Scientist: The starting design is a 65-residue minibinder against a bacterial Nudix hydrolase domain-containing protein.

Target: MSRTYPDRPIVGVGAVVFRGNEVLLIRRGKPPRMGDWSLPGGMQEIGETVFEAAVREVQEETGVTICDIALIDVVDSITLDDDARVQFHYTLIDVVAKWRSGEPAGGSDAMHAEFVSLDDVSKMVLWRETHRIIAKARDMLGL

Starting design: MLSLRFYYLEYYEVEDEKGREYYLYVVIDEDGNIYYLYEPKNGSQKAILVDEDGNEYEYYFSYYF

How does it sit?

Colleague: Binder residues 6 to 8 lie along target K123 to L126, while binder Y23 and E39 meet target R128. The binder's aromatic tail reaches target L39, Y90, L92 and W127. All structures and binding effects here are computed, with no experimental measurements.

Scientist: The first step is Y11E/F65Q. Binder Y11 has no steady partner, and F65 rests on target G42, M43 and Y90. Is this variant going to bind worse?

Colleague: No, it is predicted to bind better and becomes the incumbent. E11, on strand 1, forms a salt bridge with target R128, while Q65 only grazes target R3 and R28. The charge pair plausibly helps, though this step cannot separate the substitutions.

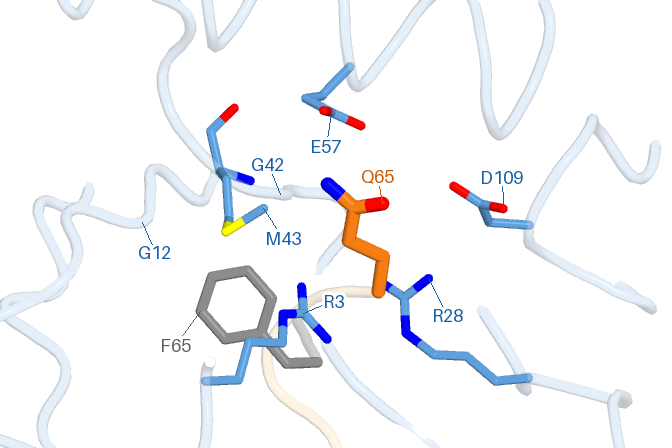
F65Q is shown near target R3, R28, G42 and M43, with the old side chain gray, the new orange and target residues blue. These views use one predicted model apiece and draw its polar contacts as dashes; a bond that most other predictions lack is treated as absent in the text.

Scientist: Binder Y8 pairs backbones with target K123, contacts M124 and V125, and hydrogen-bonds to L126 and H131. Binder Y25 bonds to target R128. Y8E/Y25F would impair recognition: true?

Colleague: True, predicted recognition is impaired. E8 keeps only the backbone bond, and F25 has no hydroxyl to offer target R128. Either loss could be responsible.

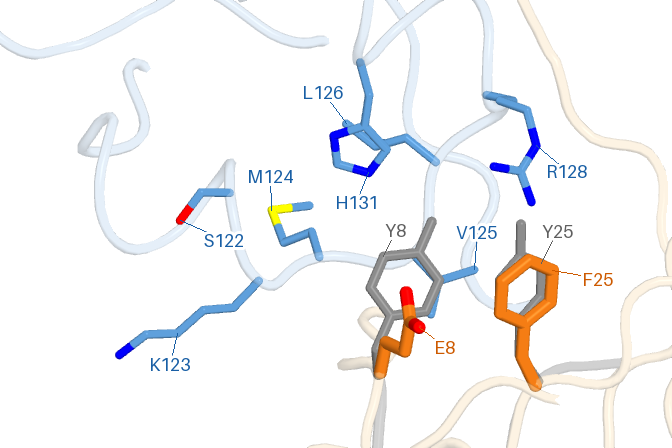
Y8E/Y25F is shown with target K123 to L126, R128 and H131.

Scientist: Binder Y7 lies against target K123 and M124, and Y59 brushes target D36 and V125. With Y7G/Y59E, would binding suffer?

Colleague: Yes, predicted binding suffers greatly, and no reliable pose emerges. Glycine removes the ring and may loosen strand 1, but the new charge could also contribute.

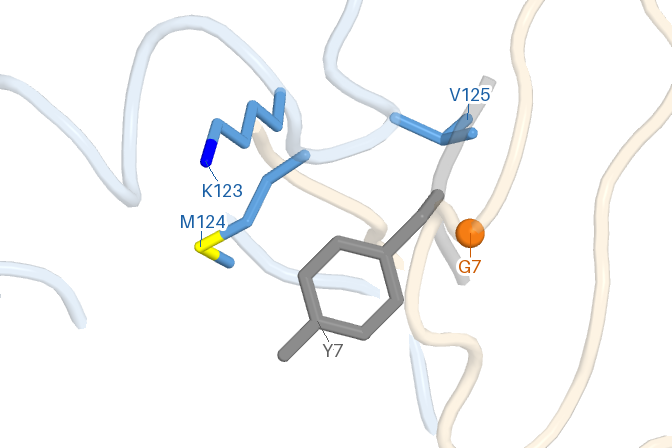
Y7G is laid onto the earlier pose beside target K123, M124 and V125.

Scientist: Y8F/L37F/E39D changes that hydrogen-bonding Y8 and two positions on strand 3. Binder L37 skims target V125, and E39 touches target R128 and bonds to its backbone. Would this compromise the hold?

Colleague: Yes, the modelled hold weakens. F8 loses target L126 and H131, F37 finds no steady partner, and the shorter D39 scarcely reaches target R128. Several small losses may add up.

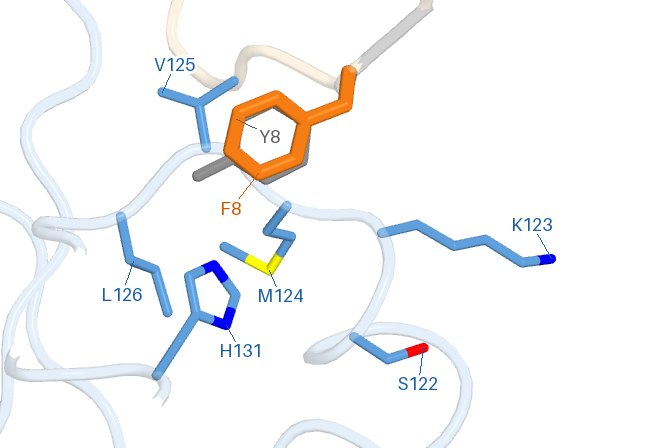
Y8F is shown with target M124, V125, L126 and H131.

Scientist: What would you expect from E39L/F61T/Y63K? Binder E39 meets target R128, and F61 covers target L126 and W127. Binder Y63 sits among target L39, L92 and W127, bonding to D94.

Colleague: Expect much weaker binding, with no dependable pose. Removing two rings from a largely hydrophobic surface is a likely cause, though no substitution can be singled out.

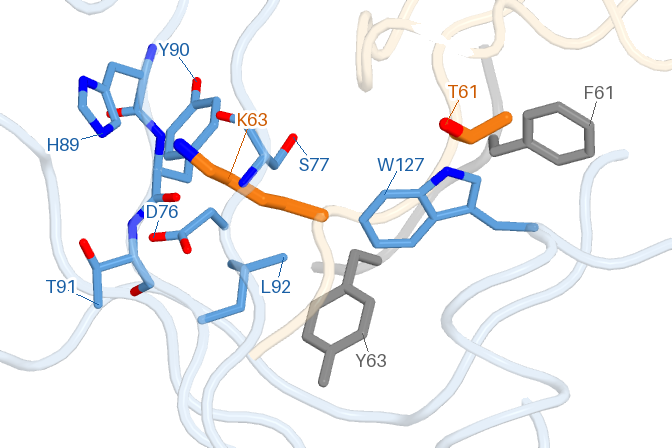
F61T/Y63K is laid onto the earlier pose near target Y90, L92 and W127.

Scientist: In the binder's loops, S44 lightly touches target I78, T79 and W127, and S62 hydrogen-bonds to target D36. Predict the effect of S44G/S62R on complex formation.

Colleague: It is predicted to be disfavoured. G44 gains backbone bonds to target I78 and W127, but R62 gives up the serine's bond and approaches target R33. That loss and the repulsion between positive charges may outweigh the gains.

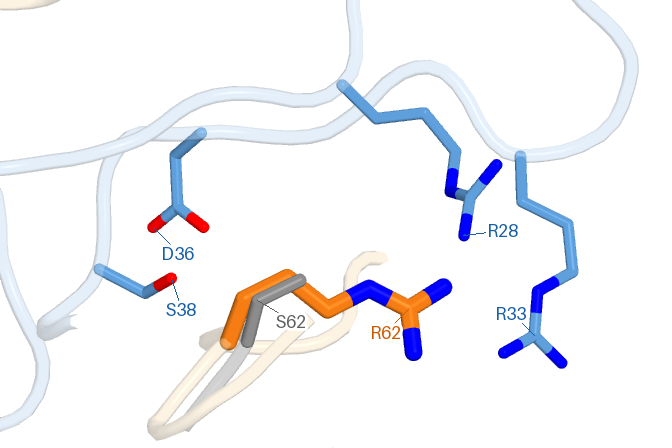
S62R is shown with target R28, R33, D36 and S38.

Scientist: Binder G43 grazes target I78 and W127, while Y64 contacts target G41 to M43, Y90 and L92. Is G43N/Y64I going to bind worse?

Colleague: No, better by prediction, and both substitutions carry forward. N43 bonds to the backbones of target D76 and I78, and I64 fits against target G12, G42, Y90 and L92. A better anchored loop, a more compact hydrophobic side chain or both could explain it.

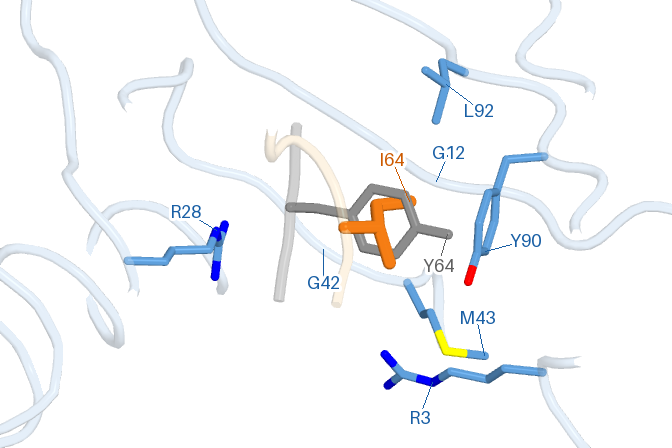
Y64I is shown with target G12, G42, Y90 and L92.

Scientist: Binder Y8 grips target K123 to L126 and H131, and L37 skims target V125. Binder K46 touches target T79 and bonds to Q87. Y8P/L37K/K46S would impair recognition: true?

Colleague: True, as modelled, despite a salt bridge from K37 to target D36. P8 touches only target V125, and S46 has no steady contact. Proline lacks both the aromatic ring and a backbone NH, which probably undermines the pairing with target K123.

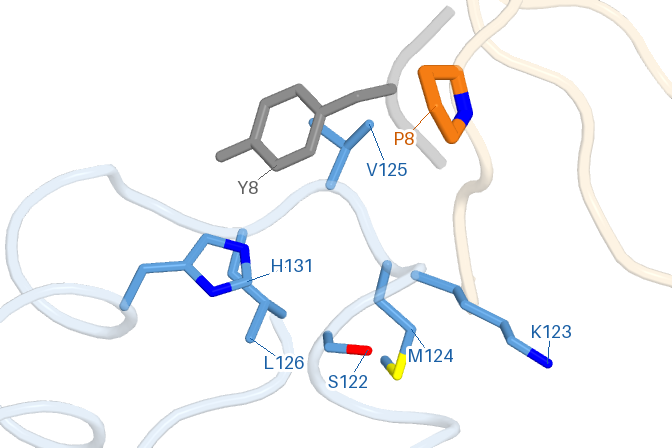
Y8P is shown with target K123, V125 and H131.

Scientist: Binder F6 leans on target V125 and pairs with its backbone, near Y8's bonds to target L126 and H131. With F6M/Y8F, would binding suffer?

Colleague: No, it is expected to hold steady, so the incumbent stays. M6 keeps the backbone bond and adds target M34. F8 loses the hydroxyl's bonds but retains most ring contacts. Either the hydroxyl is dispensable here or methionine compensates.

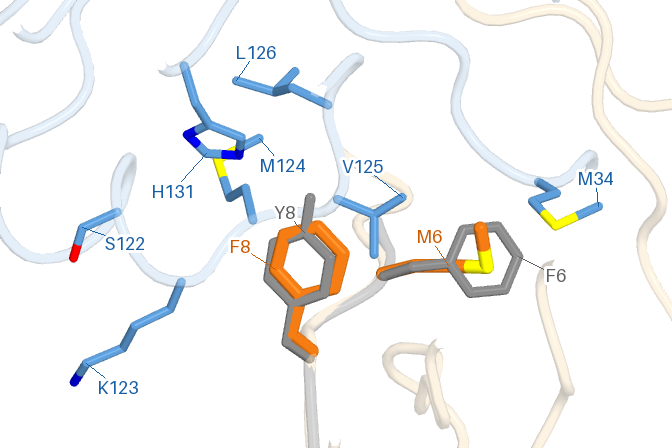
F6M/Y8F is shown with target M34, V125 and H131.

Scientist: Binder S3 pairs backbones with target G35, and E11 bridges to target R128. Would S3A/E11Y compromise the hold?

Colleague: Yes, the predicted hold loosens. A3 merely brushes target R27 and W37, Y11 has no steady partner, and binder Y25 loses its bond to target R128. This fits a useful role for the acid, though position 3 may matter too.

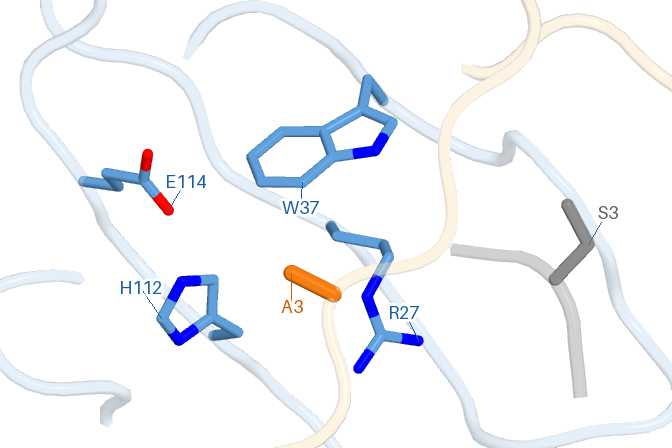
S3A is shown near target R27 and W37, with the old binder laid onto the new pose.

Scientist: What would you expect from Y8H/E39L? It replaces the ring against target K123 to L126 and H131, and the acid bonded to target R128's backbone.

Colleague: Expect far weaker binding. H8 retains only target K123 and V125, L39 makes no steady contact, and binder Y23 leaves target R128. Weakening two neighbouring patches together may explain the size of the drop.

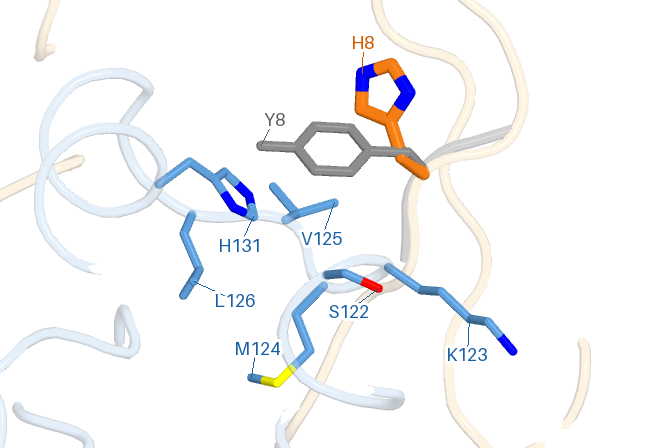
Y8H is shown with target K123, V125, L126 and H131.

Scientist: Binder Y7 rests on target K123 and M124, beside Y8, which reaches on to target H131. Predict complex formation with Y7W/Y8W.

Colleague: It is predicted to be strongly disfavoured. W7 touches only target K123, and W8 keeps just its backbone bond. The larger rings apparently fit this stretch poorly.

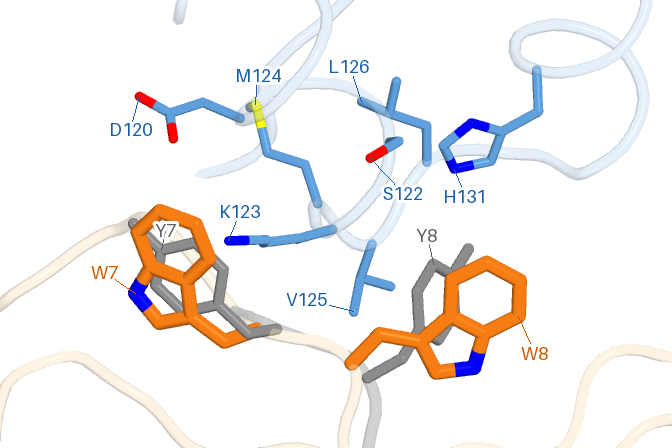
Y7W/Y8W is shown with target K123, M124, V125 and H131.

Scientist: Binder M1 has no steady contact, and R5 touches target W37 and M124 and bridges to E114. Binder F6 lies on target V125. Is M1W/R5A/F6A going to bind worse?

Colleague: No, computed binding improves, making this the incumbent. A6 keeps both packing and backbone pairing with target V125, so the ring seems unnecessary. W1 and A5 make only glancing contacts. Elsewhere, binder E30, Y60 and S62 gain contacts with target R27, F88 and D36, respectively. Those may help, since the local contacts do not explain the gain.

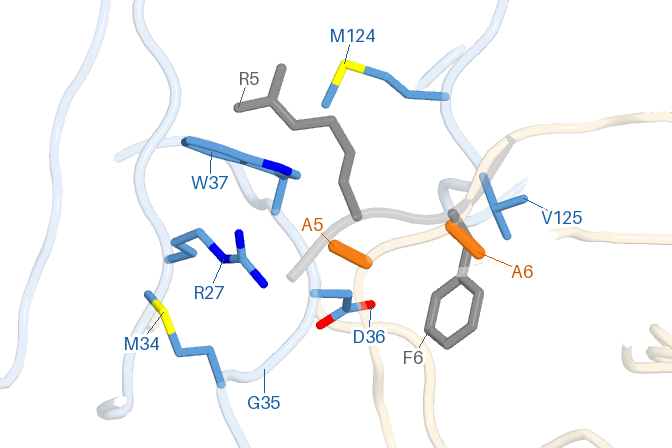
R5A/F6A is shown with target R27, W37, M124 and V125.

Scientist: Binder Y7 touches target M124, Q45 bonds to target S77 and touches W127, and binder F61 covers target L126 and W127. Y7V/Q45H/F61Y would impair recognition: true?

Colleague: True, and severely, in the prediction. V7 loses target M124, H45 adds target F88 and Y90, and Y61 keeps the same partners. The pose shifts and binder Y8 loses its backbone bond to target K123, so the damage may extend beyond the substituted positions.

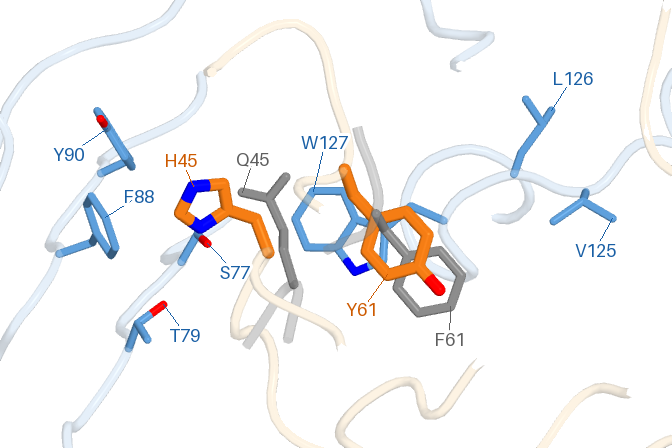
Q45H/F61Y is shown with target S77, F88, Y90, L126 and W127.

Scientist: Binder E11 pairs with target R128, and I64 nestles against target G12, V13, G41 and G42. With E11Y/I64R, would binding suffer?

Colleague: Yes, predicted binding suffers badly. R64 gains a salt bridge to target D94, but Y11 loses the one to target R128. The binder shifts, and its A6 parts from target V125. Accommodating a long, charged side chain may cost more than its bridge returns.

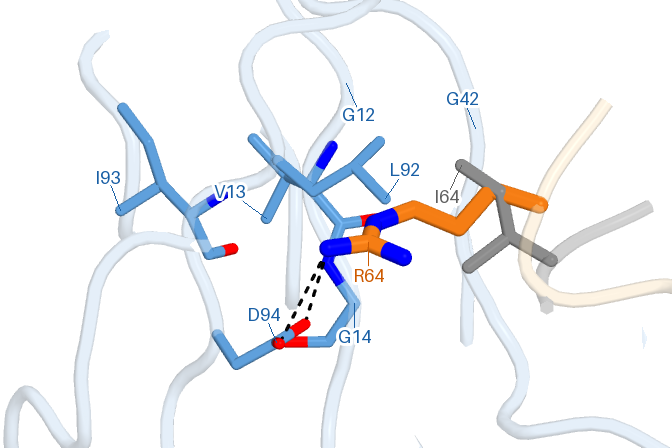
I64R is shown with target G12, G14, G42 and D94.

Scientist: Binder F61 lies on target L126 and W127, and S62 bonds to target D36 through backbone and side chain. Would F61Y/S62M compromise the hold?

Colleague: Yes, a weaker hold is predicted. Y61 keeps its partners, but M62 only grazes target R28 and S38, and binder Y63 loses several contacts. Serine's bonds may help position the tail, although the added hydroxyl at 61 could also interfere.

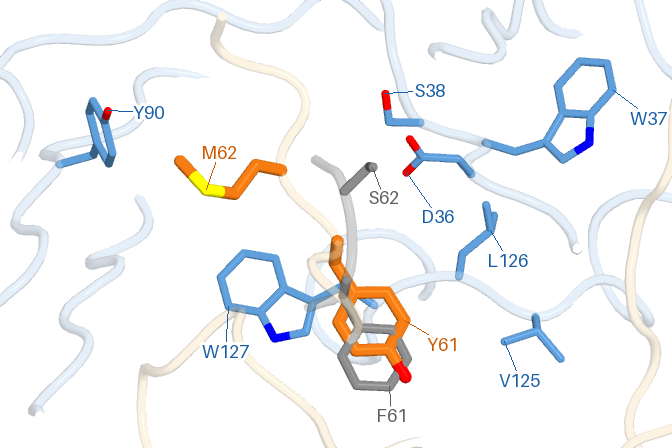
F61Y/S62M is shown with target D36, S38, L126 and W127.

Scientist: Which design comes out best overall?

Colleague: The one carrying M1W/R5A/F6A/Y11E/G43N/Y64I/F65Q. It is predicted to bind far better than the start, with a confidently modelled interface.

Final design: WLSLAAYYLEEYEVEDEKGREYYLYVVIDEDGNIYYLYEPKNNSQKAILVDEDGNEYEYYFSYIQ

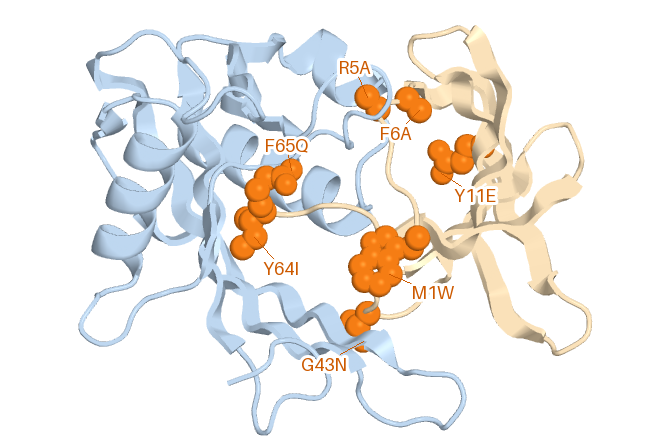
The final complex shows the target pale blue, the binder pale orange and side chains that differ from the start as orange spheres.

Scientist: What does this target want from a binder?

Colleague: Substitutions come in groups, so individual preferences are inferences. Along target K123 to L126, the predictions favour backbone pairing from binder positions 6 and 8, with tyrosines at 7 and 8. Alanine suffices at 6, and phenylalanine at 8 is tolerated in one combination. Around target R128, they favour binder E11, Y25 and E39, while binder N43 pairs backbones with target I78.

In the tail, they favour F61 and Y63 against target W127, a small hydrogen-bonding S62 beside target D36, and a compact hydrophobic I64 against the target's glycine-rich patch. Position 65 can be polar. They argue against shrinking or enlarging the rings at 7 and 8, removing the acids near target R128, and putting long, positively charged side chains at binder positions 62 to 64.